# Side-chain changes in a minibinder against a RimI-like acetylase

The target is a ribosomal protein S18 acetylase RimI-like enzyme from Bacteroidota.

Target sequence, possibly a single domain: MTEIVGYRKDWAPYFKQFNMDWLEKYFVAEAYDIEVLSNPEKYIMEKGGDIYFITEGGIPKGTVALMYNEYGELELTKMGVDESAQGKGYGNLLIQHCIEKAKEMGAKDLILYSNTKLSPAIHLYKKFGFSEVPVEKSEYARCNIKMIKNLL

Starting binder sequence: SAMAELRALLDAFAAQTRRLRRAMRRAGAQGEPLSETLRSRFGVRFRNILSQIGAVLGRVAEEIRRAQ

Computed backbone of the complex, before any changes:
């Protein structure tokens, strides 16, 4: 049975591992990545954000976070799906869940950062109504595209 | 419109209230106080929503003042 559920402290290692696996496959983990992934309560949960897991039979297979930045903007970030669960549409389900939750949290907009070499991901975000906007300085060197979705 | 924006913010406030009450019931069922992480998380969320409601109401008040 496939479900999306909220953060559990004992699942913090899954959150870190899914994201580290993704980063090492496509990029290089940056110092800030490691800091956030090692301290999700400090950087995400205590700051009003949230972390979601998609599970098969109660076993985590993927994750995503909603994280406020220093300007109060809500960001969809830290999405990672276990290699064994690729191709099952879990990215779609996680994005849709984040959109629904961001509305419940009162966000006007939902933003994300990505890289132009990740064409399938950018295509997927556009399907969900995200549009490319000028990117400011990003906290991550790997990010060269910013996208925004208006939630109102 | 400002009224559509206000309605969305009031719906979000109600949704977060339901989430907080659920969290409090779960903590109570386990004989525990609401964790500091949860208190901080909801505190930030409510402050964000209320700040936005205030901004919308400020825009309405300014429109009324200009119409006089």
């Amino acid at each position: 049975m496939t479900e999306i559920v909220g953060y559990r402290k004992d699942w913090a290692p899954y959150f870190k591992q899914f994201n580290m696996d993704w980063l090492e496959k496509y990029f290089v983990a940056e110092a800030y990545d490691i800091e956030v992934l090692s301290n999700p309560e400090k950087y995400i949960m205590e700051k009003g954000g949230d972390i979601y897991f998609i599970t098969e039979g109660g076993i985590p297979k993927g994750t995503v976070a909603l994280m406020y930045n220093e300007y109060g903007e809500l960001e969809l970030t830290k999405m990672g799906v276990d290699e064994s669960a690729q191709g099952k549409g879990y990215g779609n389900l996680l994005i849709q869940h984040c959109i629904e939750k961001a509305k419940e949290m009162g966000a006007k907009d939902l933003i994300l950062y990505s890289n132009t070499k990740l064409s399938p991901a950018i295509h997927l975000y556009k399907k969900f109504g995200f549009s490319e906007v000028p990117v400011e300085k990003s906290e991550y060197a790997r990010c060269n595209i910013k996208m925004i979705k208006n939630l109102l | 419109s400002a009224m559509a924006e206000l309605r969305a913010l009031l719906d979000a406030f109600a949704a977060q209230t339901r989430r907080l009450r659920r969290a409090m019931r779960r903590a109570g069922a386990q004989g525990e106080p609401l964790s500091e992480t949860l208190r901080s998380r909801f505190g930030v969320r409510f402050r964000n929503i209320l700040s936005q409601i205030g901004a919308v109401l400020g825009r309405v008040a300014e429109e009324i003042r200009r119409a006089q």

All structures and effects on binding are computational predictions, not measurements.

1. R45V+Q52I changes two residues on binder helix 2. R45 forms a salt bridge with target D50, hydrogen-bonds to the G48 and G49 backbone and rests against M105, while Q52 bonds to the target's G106 backbone. In models of the complex, this variant binds far less favorably than the start, which remains the working design. No reliable pose emerges. Losing the polar contacts is a likely cause, though the two changes cannot be separated.

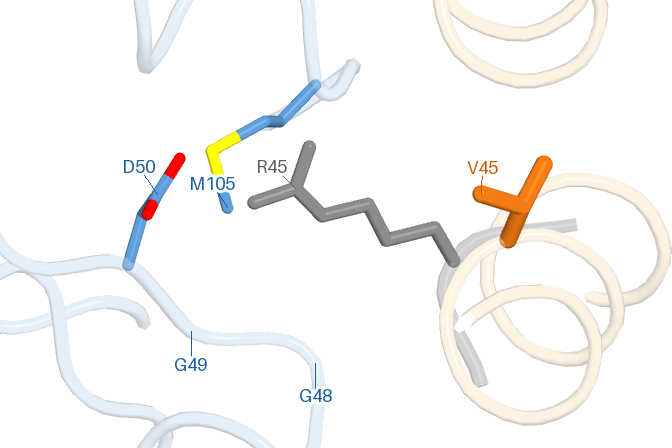
R45V overlaid on the earlier pose near target G48, G49, D50 and M105, with the old side chain gray, the new one orange and target residues blue. Throughout, dashed lines are the polar contacts of just the one model drawn; the description keeps to bonds found in a majority of the models.

2. A12V enlarges a helix 1 alanine that grazes target K103 through G106. Relative to the working design, it is predicted to bind far worse. The binder cannot be placed with confidence, suggesting that a branched side chain does not fit so close to the target.

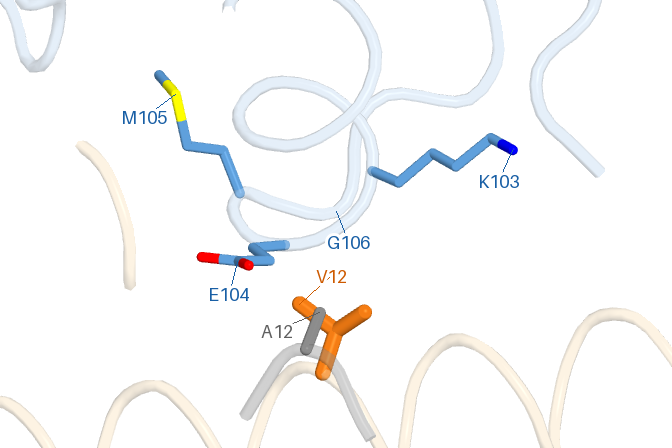
A12V beside target K103, E104, M105 and G106.

3. A15S adds a hydroxyl to a helix 1 alanine lying against target E104. The modelled complex seems about as tightly bound, and the change is not kept. Serine only brushes E104, so this small contact probably contributes little.

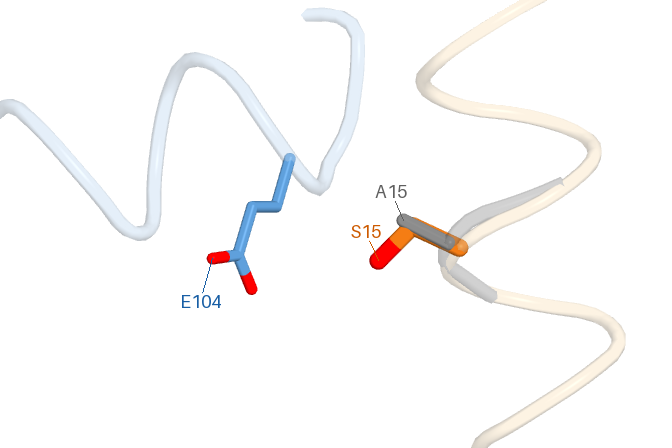
A15S beside target E104.

4. T37R replaces a helix 2 threonine that contacts target M45 and E46. The variant is predicted to bind less favorably than the working design. Arginine forms salt bridges with target E41 and E46, but leaves M45 and approaches K9. Charge repulsion and lost nonpolar contact may outweigh the new ion pairs.

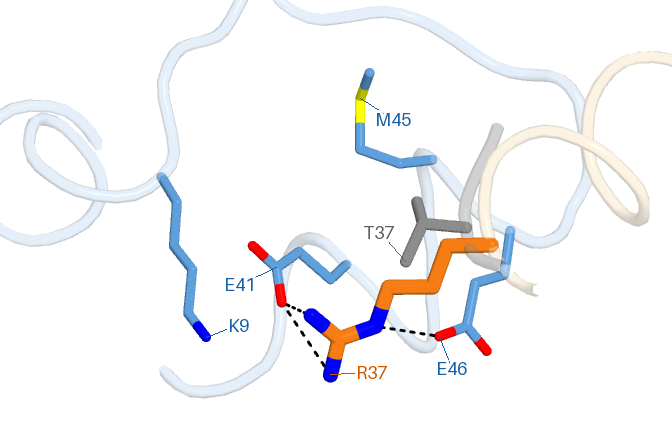
T37R among target K9, E41, M45 and E46.

5. L9H replaces a helix 1 leucine in marginal contact with target G106. Relative to the working design, it is expected to bind far worse. Histidine touches G106 just as lightly, and the contacts do not explain the loss. Leucine may instead support the binder's own fold.

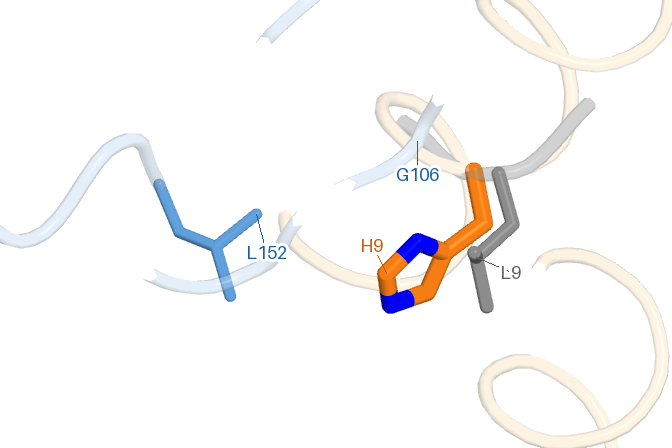
L9H with target G106 and L152.

6. A15E+R45T changes the alanine against target E104 and the arginine that engages target G48, G49, D50 and M105. The computed complex seems far more loosely bound. It has no dependable pose. Threonine is probably too short to reach D50, and glutamate may repel E104, but neither effect is isolated.

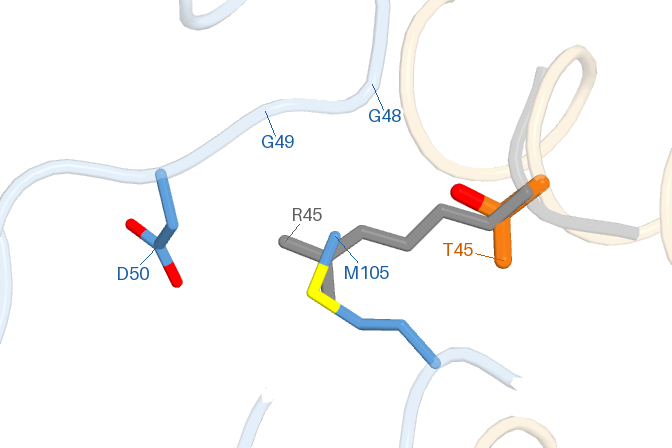
R45T overlaid on the earlier pose near target G48, G49, D50 and M105.

7. S40R+R45M replaces a helix 2 serine bonded to the backbone of target E46, along with the arginine paired with target D50. In the models, the variant binds far less favorably than the working design. Its placement is uncertain. Methionine is long but lacks arginine's charge and hydrogen-bond donors, which may explain the loss, although crowding at binder position 40 could contribute.

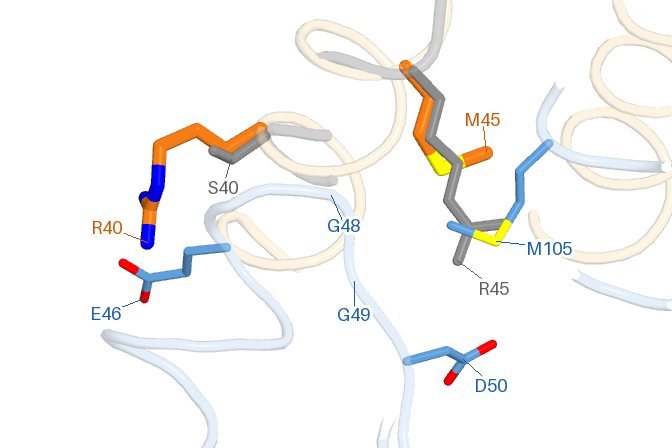
S40R+R45M overlaid on the earlier pose near target E46, G48, G49, D50 and M105.

8. A8Y replaces a helix 1 alanine that scarcely reaches target L152. The variant is predicted to bind better and becomes the working design. Tyrosine lies against target K103, G106, A107, L151 and L152 and hydrogen-bonds to the A107 backbone. Covering this patch appears to outweigh the loss of a salt bridge between binder R19 and target E104.

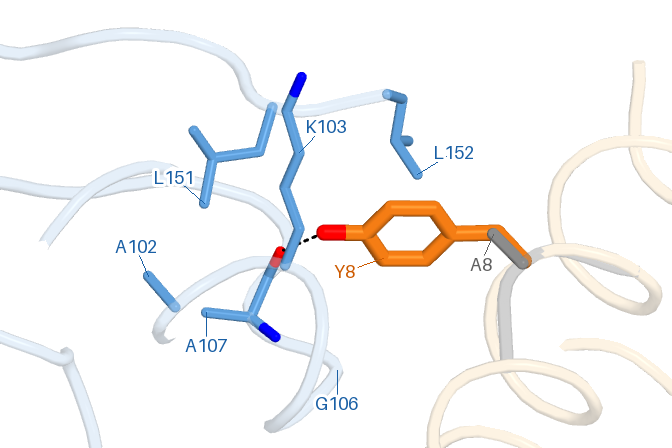
A8Y among target A102, K103, G106, A107, L151 and L152.

9. R45Y puts an aromatic ring in place of the arginine bonded to target G48, G49 and D50. The predicted complex seems far more loosely bound. Tyrosine keeps the G48 hydrogen bond and the contact with target M105, but loses the G49 bond and the D50 salt bridge. Bulk and partial hydrogen bonding apparently cannot replace arginine's charged head.

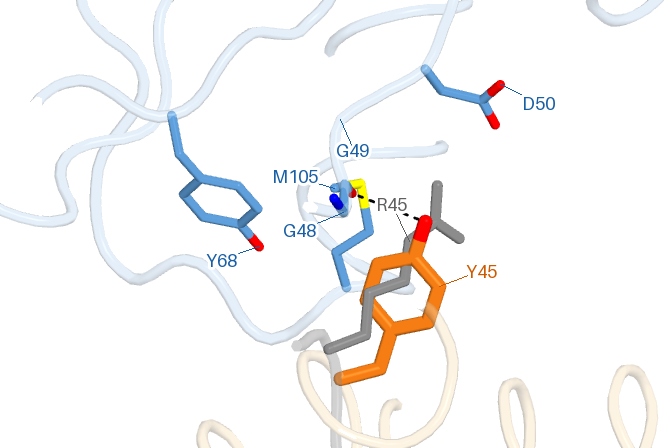
R45Y with target G48, G49, D50, Y68 and M105.

10. R19E+T37Y reverses a helix 1 positive charge near target K101 and enlarges the threonine on target M45 and E46. The variant is computed to bind more favorably, and both changes enter the working design. Y37 keeps threonine's partners, E19 sits near the similarly charged target D50, and binder R41 gains a bond to the target's M45 backbone. A broader packing surface or relief of K101 repulsion could be responsible.

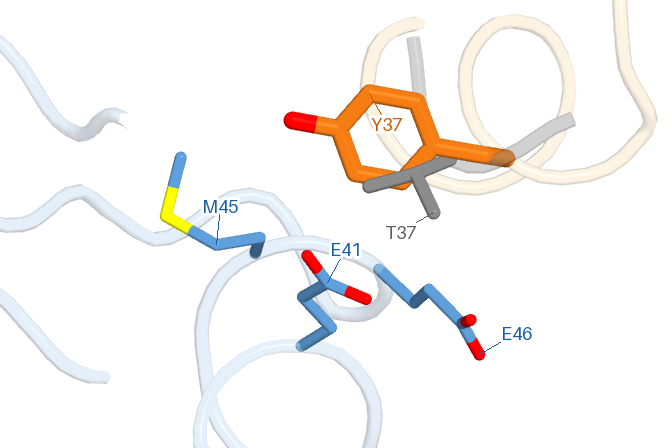
T37Y beside target E41, M45 and E46.

11. E5Y replaces a helix 1 glutamate resting on target L152. Relative to the working design, it is expected to bind worse. Tyrosine still meets L152, but binder Q16 loses contact with target M105, V44 with target Y68, and R41 loses its bond to target M45. These distant losses suggest a small shift in how the binder sits.

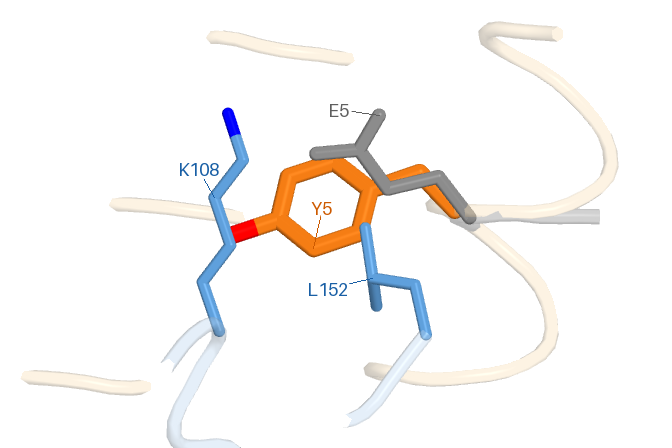
E5Y with target K108 and L152.

12. E5Q neutralizes the same glutamate on target L152 while preserving its size. The modelled complex seems more loosely bound. The L152 contact survives, while binder R41 and V44 lose the same interactions as in design 11. Both replacements remove a negative charge, so that charge probably matters, perhaps through attraction to target K108.

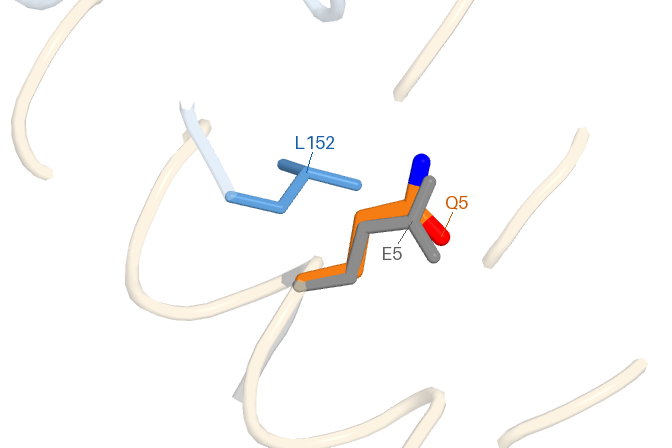
E5Q beside target L152.

13. R45E reverses the charge of the arginine that pairs with target D50 and bonds to the G48 and G49 backbone. In models of the complex, it binds far less favorably than the working design. No trustworthy pose results. Glutamate would be expected to repel D50 and cannot donate hydrogen bonds to backbone carbonyls.

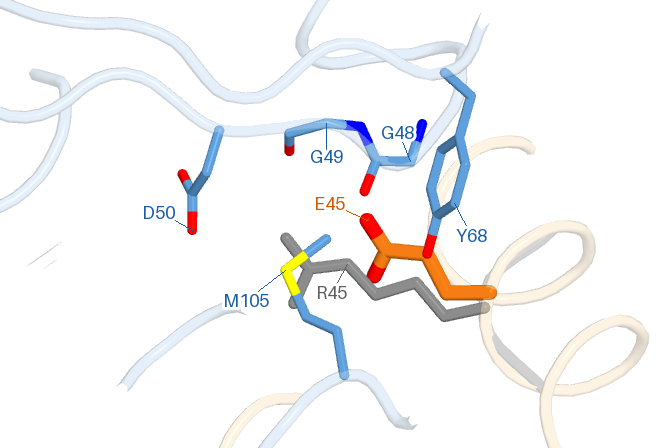
R45E overlaid on the earlier pose near target G48, G49, D50, Y68 and M105.

14. A12Q puts a long polar side chain where alanine skims target K103 through G106. Relative to the working design, it is predicted to bind far worse. As with valine, the binder finds no well-defined position. Similar results from such different side chains point to a lack of space.

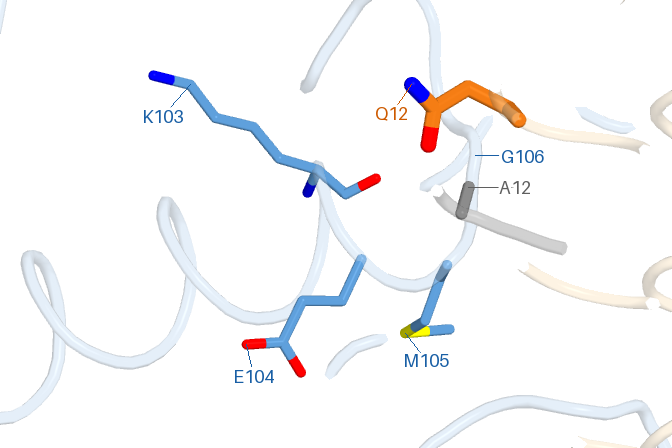
A12Q beside target K103, E104, M105 and G106.

15. R41K changes a helix 2 arginine that pairs with target D50, bonds to the M45 and G49 backbone and contacts M45 and E46. The computed complex seems more tightly bound, and this becomes the working design. Lysine gives up the backbone bonds but keeps the salt bridge and lies against target M45 and G48. Binder Y37 now also reaches target Y7 and E41, so the slimmer lysine may let its neighbor settle better.

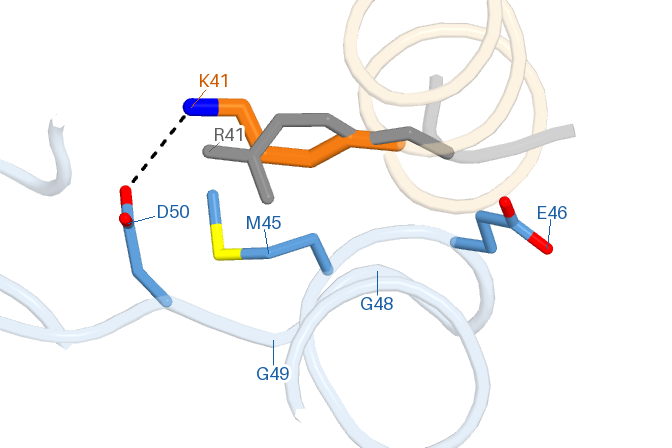
R41K among target M45, E46, G48, G49 and D50.

16. E19H replaces a glutamate close to the acidic target residues D50 and E104. The variant is modelled to bind about as favorably as the working design and is not kept. Histidine hydrogen-bonds to E104, while binder Q16 loses contact with target M105. These effects may cancel, or the position may matter little.

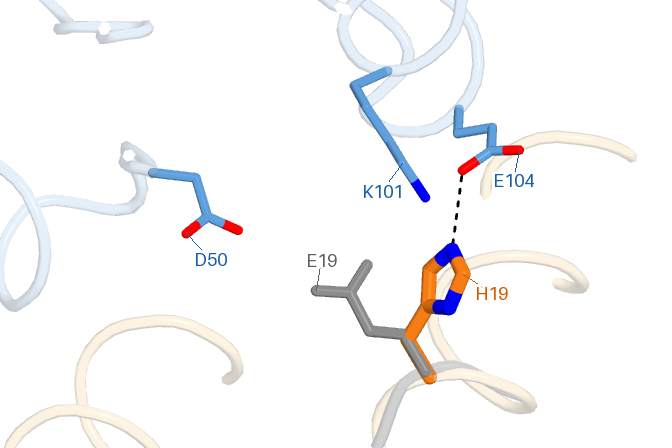
E19H with target D50, K101 and E104.

17. Y8F+K41I removes the hydroxyl from the tyrosine bonded to target A107 and replaces the lysine paired with target D50. Relative to the working design, it is predicted to bind worse. Phenylalanine preserves the ring contacts and isoleucine still touches target M45, but the hydrogen bond and salt bridge disappear. Either loss could account for the result.

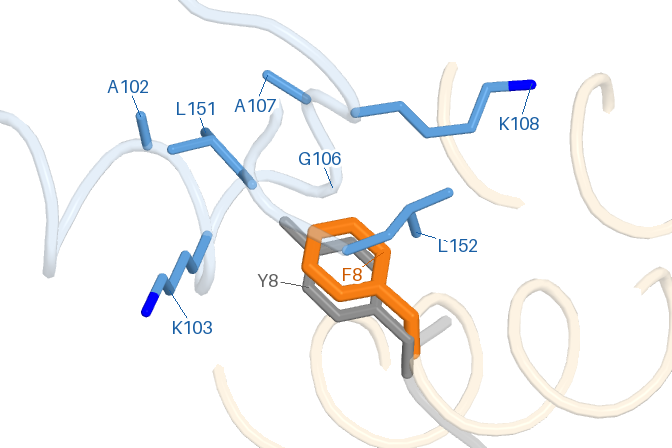
Y8F among target K103, G106, A107, K108, L151 and L152.

18. Y37S+K41R shrinks the tyrosine covering target Y7, E41, M45 and E46 and restores arginine opposite target D50. The predicted complex seems more loosely bound. Serine reaches only E46, while arginine keeps the salt bridge. Lost ring contacts are a plausible cause, but the reversal of design 15 may also contribute.

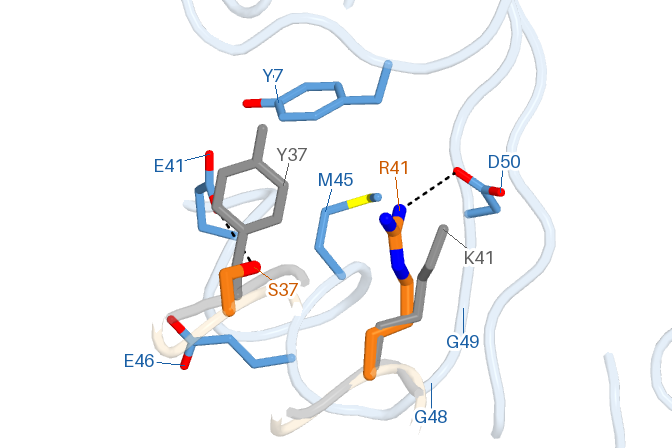
Y37S+K41R with target Y7, E41, M45, E46, G48, G49 and D50.

The best overall is design 15, which carries A8Y+R19E+T37Y+R41K and is predicted to bind far better than the start.

Final binder sequence: SAMAELRYLLDAFAAQTRELRRAMRRAGAQGEPLSEYLRSKFGVRFRNILSQIGAVLGRVAEEIRRAQ

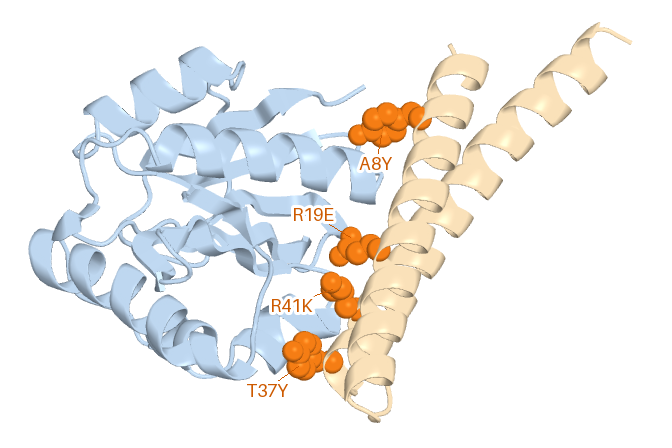
The whole final complex, with the target pale blue, the binder pale orange and side chains that differ from the start as orange spheres.

On binder helix 2, the predictions favor positive charge facing target D50. Position 45 calls for arginine, which also bonds to the target's G48 and G49 backbone, and every design that replaces it is predicted to fare far worse. Lysine is preferred to arginine at 41. Tyrosine at 37 appears to suit the surface around target M45, although its contribution is never isolated, whereas arginine there is disfavored.

On helix 1, the predictions favor tyrosine at 8, whose ring and hydroxyl engage the target loops around A107 and L152. They also favor a small alanine at 12, leucine at 9 and glutamate at 5, which pairs with target K108 in the final complex. Binder positions 15 and 19 tolerate serine and histidine, respectively. The changes to avoid are added bulk at 12, histidine at 9, loss of the negative charge at 5 and replacement of R45.